Q: What chemical problem does this site pose?

A: The target is the small subunit of molybdopterin converting factor from Archaeoglobales. Its tail ends in two glycines, which offer backbone but no side chains to grip, and beside it lie a hydrophobic patch and a loop of mixed charge. Every structure and binding effect discussed here is predicted by computation, not measured.

Q: The target sequence is: MRCTLELFATLREKYRVKKLDVEFEGDLHDFFVSASRILGEEFLNDVYSNFEERIFRDDRLITVNGRNLKDIKGIPQLKDGDLIAVFPPVAGG

The starting antibody Fv is: VH: QVQLVQSGSEVKKPGASVKVSCKASGYTSTSTLISWVRQAPGQGLEWMGWIIPESGVTKYGNNLQGRVTVTTDTSTATAYMEVRSLTSDDTAVYYCARTPLEYDYNDSKVWGQGTLVTVSS VL: DVVMTQSPLSLPVTLGQPASISCRSSQSVESKQGGKVLNWFQQRPGQSPRRLIYKASNRASGVPDRFSGSGSGTTFTLKISRVEAEDVGIYYCMQYLSDPYTFGQGTKVEIK

This is the structural model for those sequences.
């Protein structure tokens, strides 16, 4: 399965990547693990607050095909060509 | 410096829709977020939603119950906010605001001048 | 929804004296990483709102150092060390951790 990772703002600068195609098998966790093998393990600290328990950071916007991960019931169902975006902390207010 | 100029005031009847524009002028070199906030006469502030123009990603307030659509036209540096099925409770000044995407920049939250929308029968 | 409760709602102050505004949230506005996801805004009469404080304690660019913010968890405070005439207006706290983002009801600061 192949999905695209898109990074925004300072994450683009940190990893020198705007978009990255990621080959993986499994769910969103496996996607981020596979992406970290390309970007470096530090990337997992930008996504997870607790990697072992698979708890995502709540100070970040993470979207699947433009939908906020917080608004998706259960584990998101990924398919080929899905777009996963990771943002730094968003200045909403 | 970025400036936001909003469209002029509007008077609408109940059941109609309104679309407010918010045009950014000046240099914008960073990823940004455009927020919409309204304020009924003599009342406090109510968050309506935001859009990230570069991605098209949006977020809306639950208290607006799906009646609001926020869009952008990046070619004209203009954001739009539409409220459908207007009632008198939607009478308010509507503000757009622009921030950098991240808080790490001490760069300004910039506000538009506000657009008064009056809904009356 | 997270309810933001401000106290007092009306705050008459004497010029040159300190002012203090409280904001309480119905649930924590701290992220799992410990960030305090709370802002303070000022709205002068007839003007658009202006951000004063972000992330509970950081002054926005151009905000005088007489403004300071503090707090954690569910309780936050905005202080003005010496009130000036230009500080008249309504002050709002806002949380942006949970959807929908919510404001406090506002605190009207006026010179007595």
């Amino acid at each position: 399965m192949r999905c695209t990772l898109e990074l925004f703002a300072t994450l683009r600068e940190k990893y020198r990547v705007k978009k990255l195609d990621v080959e993986f098998e499994g769910d969103l966790h496996d996607f981020f693990v596979s992406a970290s093998r390309i970007l470096g393990e530090e990337f997992l600290n930008d996504v997870y607050s607790n990697f072992e328990e698979r708890i995502f950071r709540d100070d970040r916007l993470i979207t699947v095909n433009g939908r906020n991960l917080k608004d998706i019931k259960g584990i998101p169902q990924l398919k080929d060509g899905d777009l996963i975006a990771v943002f730094p902390p968003v200045a909403g207010g | 410096q970025v400036q936001l100029v909003q469209s002029g005031s509007e008077v609408k009847k109940p059941g109609a829709s309104v679309k407010v524009s918010c045009k950014a002028s000046g240099y914008t070199s960073t990823s940004t977020l455009i927020s919409w906030v309204r304020q009924a006469p003599g009342q406090g502030l109510e968050w309506m939603g935001w859009i990230i123009p570069e991605s098209g990603v949006t977020k809306y307030g639950n208290n607006l119950q799906g009646r609001v659509t926020v869009t952008t036209d990046t070619s004209t540096a203009t954001a739009y906010m539409e409220v459908r099925s207007l009632t008198s409770d939607d009478t308010a000044v509507y503000y757009c605001a622009r921030t950098p995407l991240e808080y790490d920049y001490n760069d300004s939250k910039v506000w538009g001048q506000g657009t008064l929308v009056t809904v009356s029968s | 929804d997270v309810v933001m409760t401000q106290s007092p709602l009306s705050l008459p102050v004497t010029l040159g004296q300190p002012a203090s505004i409280s904001c309480r949230s119905s649930q924590s506005v701290e992220s799992k990483q410990g960030g305090k996801v709370l802002n303070w805004f000022q709205q002068r009469p007839g003007q658009s709102p202006r951000r004063l404080i972000y992330k509970a304690s950081n002054r926005a660019s151009g905000v005088p150092d007489r403004f300071s913010g503090s707090g954690s968890g569910t309780t936050f405070t905005l202080k003005i060390s010496r009130v000036e005439a230009e500080d008249v207006g309504i002050y709002y706290c806002m949380q942006y951790l949970s959807d929908p983002y919510t404001f406090g009801q506002g605190t009207k600061v006026e010179i007595k």

How are residues labelled?

A: H: and L: mark the antibody's heavy and light chains, each numbered sequentially. Residues without a prefix belong to the target.

Q: What does lysine in place of H:Pro100, in CDR-H3, do?

A: Computed binding goes down sharply, and no reliable pose emerges. Proline only grazes Ala91, so its value may lie in shaping the loop, whose next residue hydrogen-bonds to that alanine's backbone.

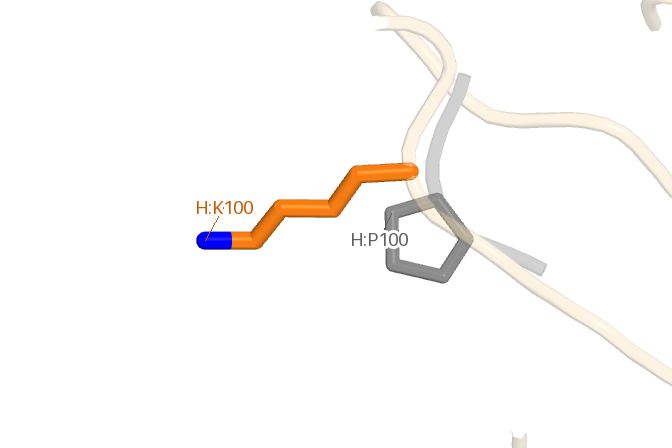
Lysine in place of H:Pro100, with no target residue near enough to draw; close-ups show old side chains gray, new ones orange and target residues blue. In every panel, a dashed line is a polar contact in that particular model; the text goes by what most predictions agree on, which may be fewer bonds.

Q: What about glycine in place of H:Ile52, in CDR-H2, with phenylalanine in place of H:Tyr105, in CDR-H3?

A: Predicted affinity falls steeply, leaving the pose uncertain. Isoleucine rests against Phe87, while tyrosine merely brushes Thr10 and Glu13. Stripping hydrophobic cover from Phe87 is a plausible cause, though the mutations are not separated.

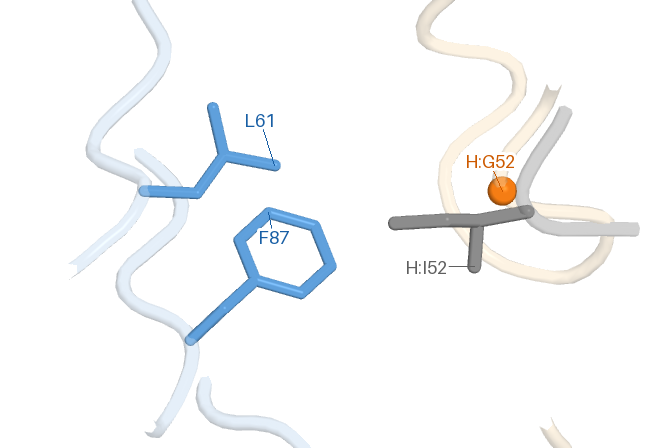
Glycine in place of H:Ile52, overlaid on the earlier pose, with Leu61 and Phe87.

Q: And valine in place of H:Leu101, glutamine in place of H:Tyr103 and valine in place of L:Tyr101?

A: The modelled interface deteriorates. In CDR-H3, valine keeps the Ala91 backbone bond and meets Phe87 and Val90, while glutamine trades a hydrogen bond to Gly92 for a backbone bond with Pro89. In CDR-L3, valine hardly reaches Gly92, which tyrosine covers. That lost cover may outweigh the gains.

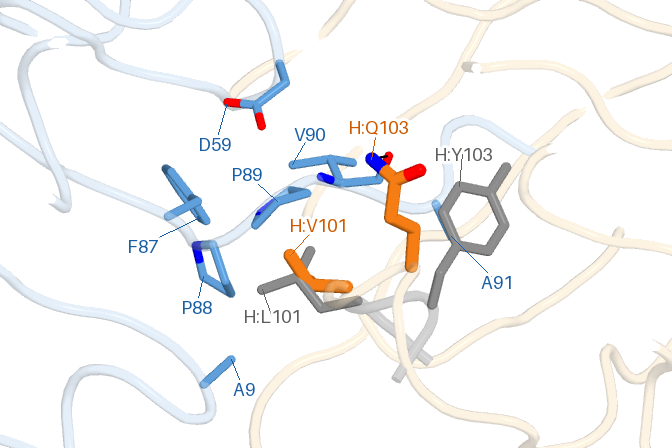
Valine in place of H:Leu101 and glutamine in place of H:Tyr103, with Phe87 through Ala91.

Q: How does proline in place of H:Tyr103 fare alone?

A: Computed binding is about unchanged, so the starting design stays. Tyrosine's contacts with Val90, Ala91 and Gly92 give way to a faint touch on Pro89, and H:Leu101 loses its backbone bond. H:Thr99 and L:Tyr96 now meet Ala91, perhaps compensating.

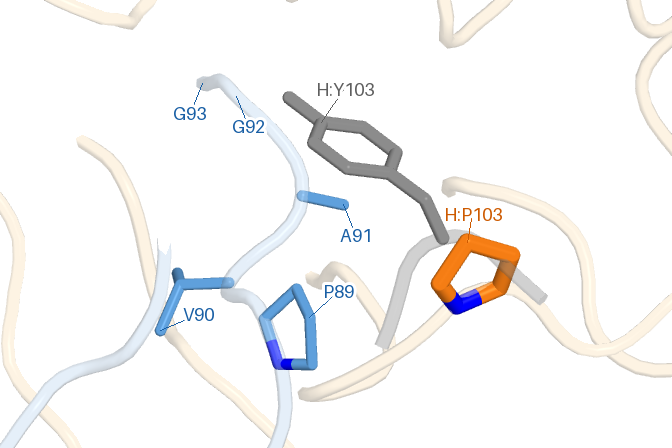
Proline in place of H:Tyr103, beside Pro89 through Gly93.

Q: What follows from valine in place of H:Pro100 with lysine in place of L:Tyr96, in CDR-L3?

A: There is a large fall in predicted affinity, and no dependable pose. Neither original residue holds the target firmly, so contacts do not explain it. A second loss on replacing this proline fits a structural role, though the lysine may contribute.

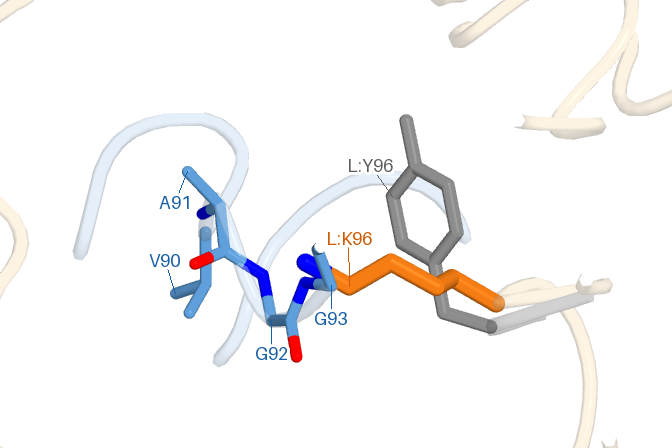
Lysine in place of L:Tyr96, overlaid on the earlier pose, with Val90 through Gly93.

Q: What about glycine in place of L:Ser31, in CDR-L1?

A: Predicted affinity holds roughly level, and the mutation is not kept. Neither residue makes a lasting target contact, so this side chain seems dispensable here.

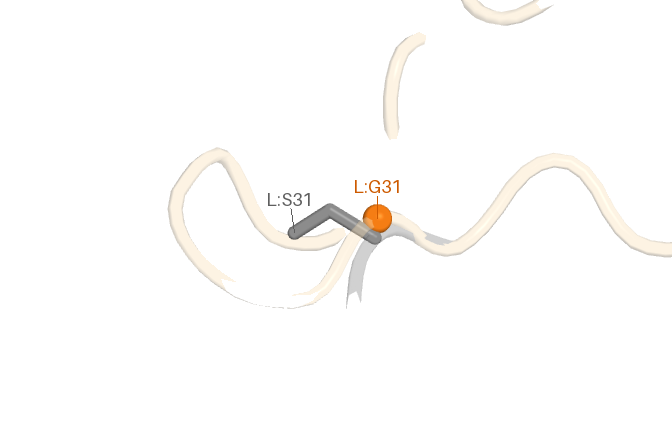
Glycine in place of L:Ser31, with the old binder overlaid on the new pose and no target residue near enough to draw.

Q: And histidine in place of H:Trp50, in CDR-H2?

A: The modelled interface deteriorates badly, with no trustworthy pose. Tryptophan lies against Val90, and the smaller, more polar histidine probably cannot supply the same broad hydrophobic face.

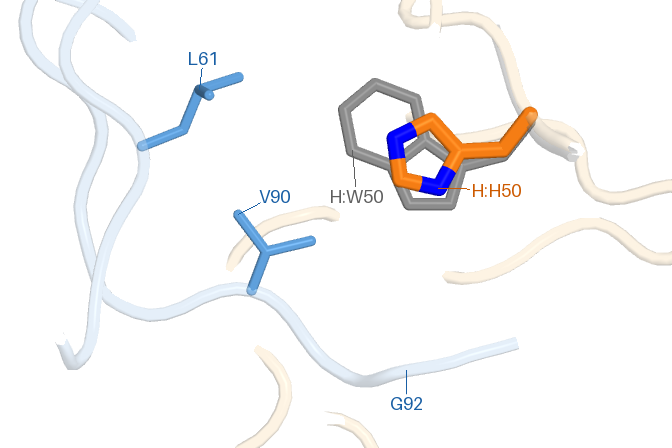
Histidine in place of H:Trp50, with Leu61, Val90 and Gly92.

Q: What happens with glutamate in place of H:Tyr103 and phenylalanine in place of L:Val37, in CDR-L1?

A: Computed binding goes up, making this the best design so far. Glutamate gives up tyrosine's Val90 and Gly92 contacts, but sits against Pro89 and Ala91 and bonds to Pro89 backbone to backbone. Phenylalanine reaches Asp59 and Pro89, where valine has no steady contact, and L:Tyr96 settles on Ala91 and Gly92. Aromatic rings suit proline's nonpolar surface, but the two mutations share the credit.

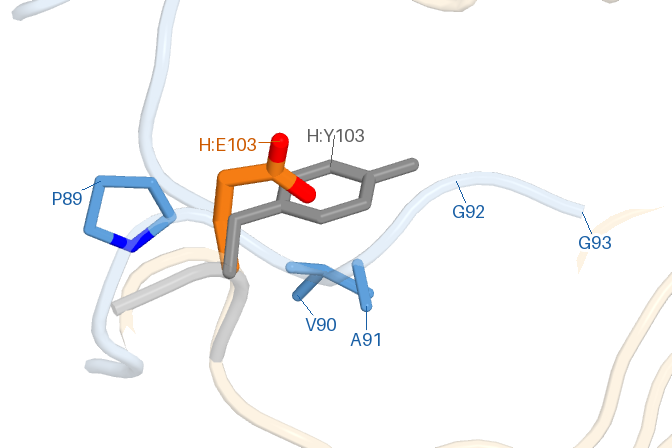
Glutamate in place of H:Tyr103, beside Pro89 through Gly93.

Q: On that design, what about tryptophan in place of H:Leu101 with tyrosine in place of L:Gln33, in CDR-L1?

A: Predicted affinity falls a long way. Tryptophan touches more of the target, adding Ala9, Phe87 and Pro88, but loses leucine's Ala91 backbone bond, and neighbouring H:Glu102 loses both hydrogen bonds to Thr10. The bulk may push the loop out of register despite new backbone bonds nearby. Tyrosine contacts Ser49 instead of glutamine's partner, Arg57.

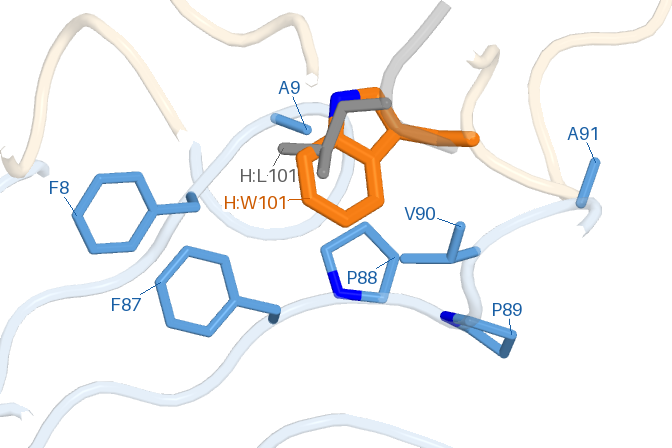
Tryptophan in place of H:Leu101, with Phe8, Ala9 and Phe87 through Ala91.

Q: And leucine in place of H:Lys109, in CDR-H3, with glutamate in place of L:Asp99, in CDR-L3?

A: Computed binding goes down. Lysine hydrogen-bonds to the backbone of the terminal Gly93; leucine's side chain cannot, and only skims the glycines. Both acids are marginal contacts near Asn68, so the lost lysine is the likelier cause.

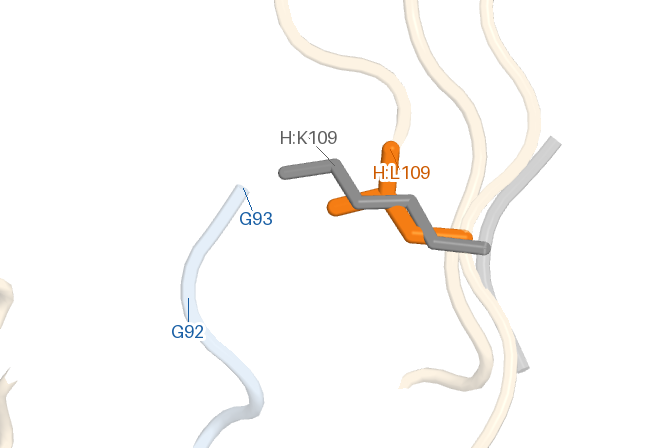
Leucine in place of H:Lys109, with Gly92 and Gly93.

Q: What about aspartate in place of H:Val57, glutamine in place of L:Ser31 and leucine in place of L:Phe37?

A: The modelled interface deteriorates greatly. In CDR-H2, valine's contact with Thr63 is replaced by a charge against hydrophobic Leu61, probably a poor match. Glutamine touches Asp59 as serine now does, but leucine loses phenylalanine's hold on Asp59 and Pro89. L:Lys32 also loses its backbone bond to Asp58.

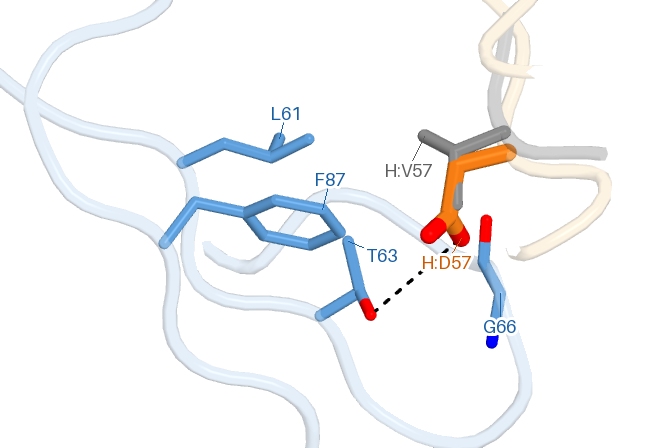
Aspartate in place of H:Val57, with Leu61, Thr63, Gly66 and Phe87.

Q: How about serine in place of L:Lys32, glutamate in place of L:Gln33 and valine in place of L:Leu97?

A: Predicted affinity rises, and this becomes the best design so far. In CDR-L1, serine loses lysine's packing but keeps the backbone bond to Asp58 and adds another hydrogen bond to it. Glutamate turns simple contact with Arg57 into a salt bridge, although acidic Asp58 and Asp59 are close. In CDR-L3, valine lacks leucine's contact with Asp58. The new polar pairings may account for the gain.

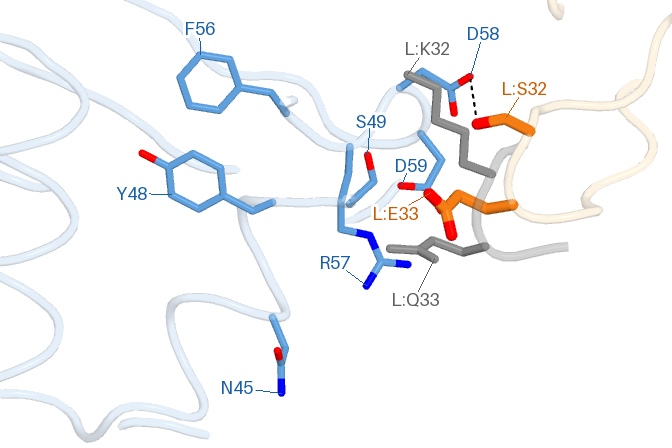
Glutamate in place of L:Gln33 and serine in place of L:Lys32, with Ser49, Arg57, Asp58 and Asp59.

Q: Building on that, what does arginine in place of L:Gly35, in CDR-L1, do?

A: The modelled interface improves, and the arginine joins the best design so far. Glycine has no stable contact, whereas arginine lies along Asp59 and Pro89 and forms a salt bridge with Asp59. L:Glu33 also stops pressing on that acid. These benefits apparently outweigh the nearby positive charge of Arg60.

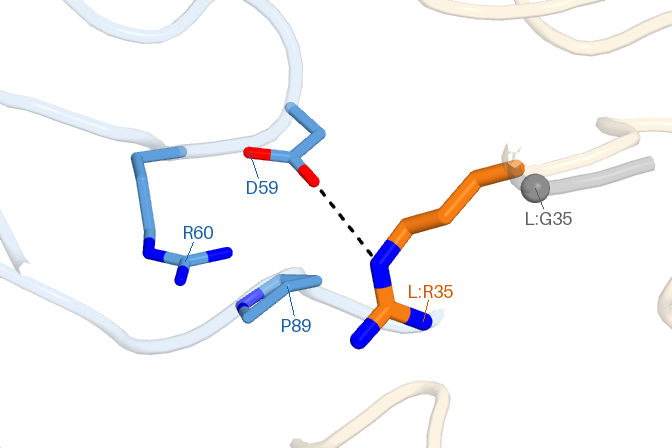
Arginine in place of L:Gly35, with Asp59, Arg60 and Pro89.

Q: What about aspartate in place of both H:Glu102 and H:Asn106, in CDR-H3?

A: Predicted affinity falls. The shorter acid at H:102 keeps one hydrogen bond to Thr10 but loses the bond to its backbone and the Ala9 contact, suggesting that reach matters. H:Asp106 loses asparagine's contact with Ala91, and H:Glu103 lets go of Pro89.

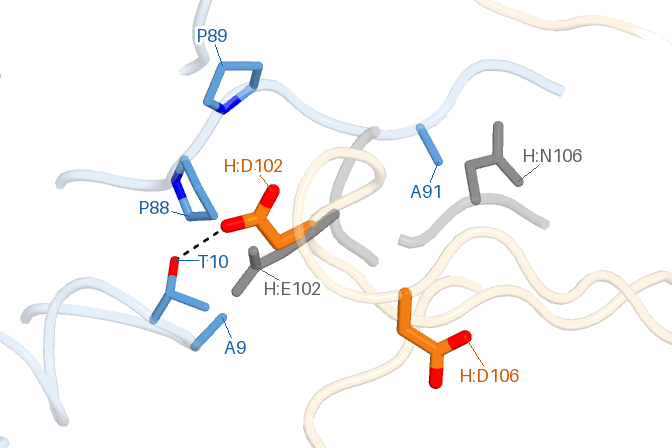
Aspartate in place of H:Glu102 and H:Asn106, with Ala9, Thr10, Pro88, Pro89 and Ala91.

Q: And phenylalanine in place of H:Leu101 with glutamine in place of H:Glu102?

A: Computed binding goes down heavily. Phenylalanine keeps the Ala91 bond and spreads toward Phe8, Ala9 and Pro88, leaving Val90. Glutamine packs much as glutamate does but makes neither hydrogen bond to Thr10. As in the tryptophan variant, an aromatic ring at H:101 coincides with losing those bonds, though here either mutation could be responsible.

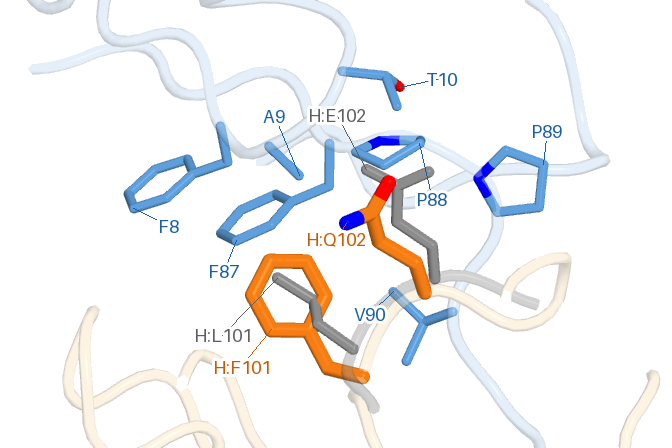
Phenylalanine in place of H:Leu101 and glutamine in place of H:Glu102, with Phe8 through Thr10 and Phe87 through Val90.

Q: What does leucine in place of L:Tyr96 do?

A: The modelled interface deteriorates. Leucine touches both Gly92 and Gly93, where tyrosine touches only Gly92, yet H:Glu102 loses its Ala9 contact and its bond to the Thr10 backbone. The flat ring may seat the tail better for the heavy chain's grip.

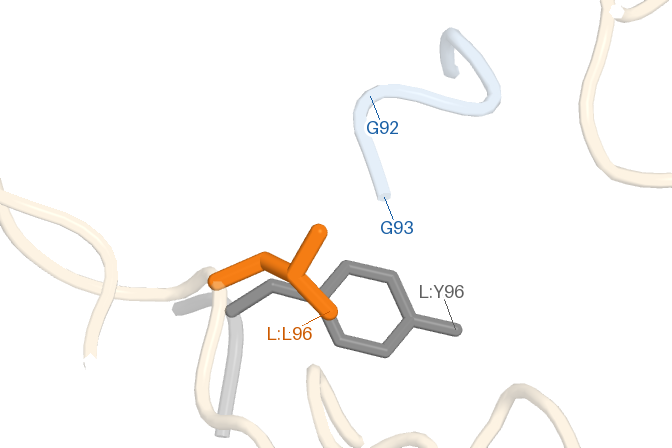
Leucine in place of L:Tyr96, with Gly92 and Gly93.

Q: And isoleucine in place of H:Ser55, in CDR-H2, with valine in place of H:Glu103?

A: Predicted affinity falls markedly. Valine preserves glutamate's contacts with Pro89 and Ala91. Isoleucine keeps serine's Phe8 contact but swaps Phe87 for Leu83, and H:Glu54 ends up near the like-charged Glu6. Crowding in CDR-H2 is a possible cause, though valine is not ruled out.

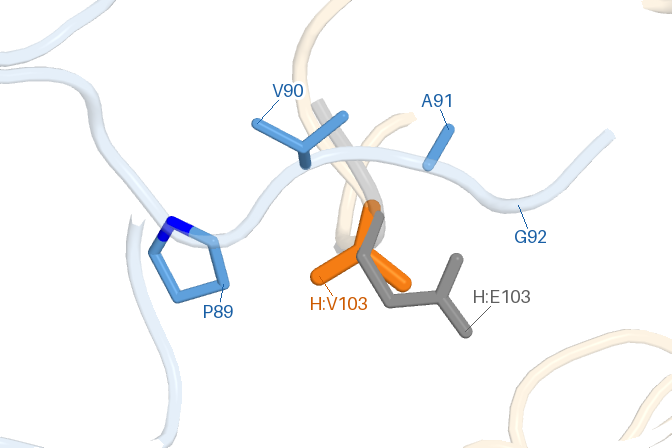
Valine in place of H:Glu103, beside Pro89 through Gly92.

Q: Which design comes out best overall?

A: The one carrying H:Glu103, L:Ser32, L:Glu33, L:Arg35, L:Phe37 and L:Val97. Its predicted affinity is far above the starting design's, and its modelled pose is confident.

Its sequence is: VH: QVQLVQSGSEVKKPGASVKVSCKASGYTSTSTLISWVRQAPGQGLEWMGWIIPESGVTKYGNNLQGRVTVTTDTSTATAYMEVRSLTSDDTAVYYCARTPLEEDYNDSKVWGQGTLVTVSS VL: DVVMTQSPLSLPVTLGQPASISCRSSQSVESSEGRKFLNWFQQRPGQSPRRLIYKASNRASGVPDRFSGSGSGTTFTLKISRVEAEDVGIYYCMQYVSDPYTFGQGTKVEIK

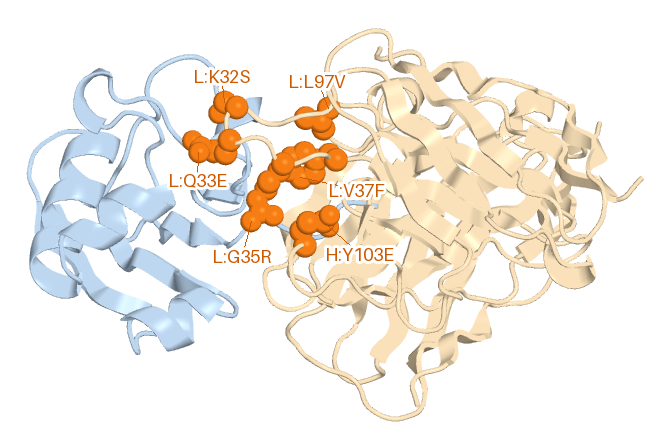
The final complex, target pale blue and binder pale orange, with side chains changed from the start as orange spheres.

Q: What does this target want from a binder?

A: The predictions favor holding the tail by its backbone: H:Leu101 bonds to Ala91, H:Glu103 to Pro89 and H:Lys109 to Gly93, while the aromatic H:Trp50, L:Tyr96 and L:Tyr101 flank Gly92. H:103 bonds through its own backbone, so its side chain requirement is less certain.

They also favor moderately sized hydrophobic residues at H:52, H:57 and H:101 around Phe87 and Thr63, a small H:Ser55, an acid at H:54 facing Arg12, and glutamate's length and charge at H:102 for Thr10. The charged loop suits a hydrogen-bond donor at L:32 for Asp58, and arginine at L:35 with phenylalanine at L:37 for Asp59.

They disfavor replacing H:Pro100, shrinking the aromatics around the tail, putting a ring at H:101 or setting a charge against Leu61, though several of these lessons rest on combined mutations. Extra packing does not appear to repay lost hydrogen bonds to Thr10.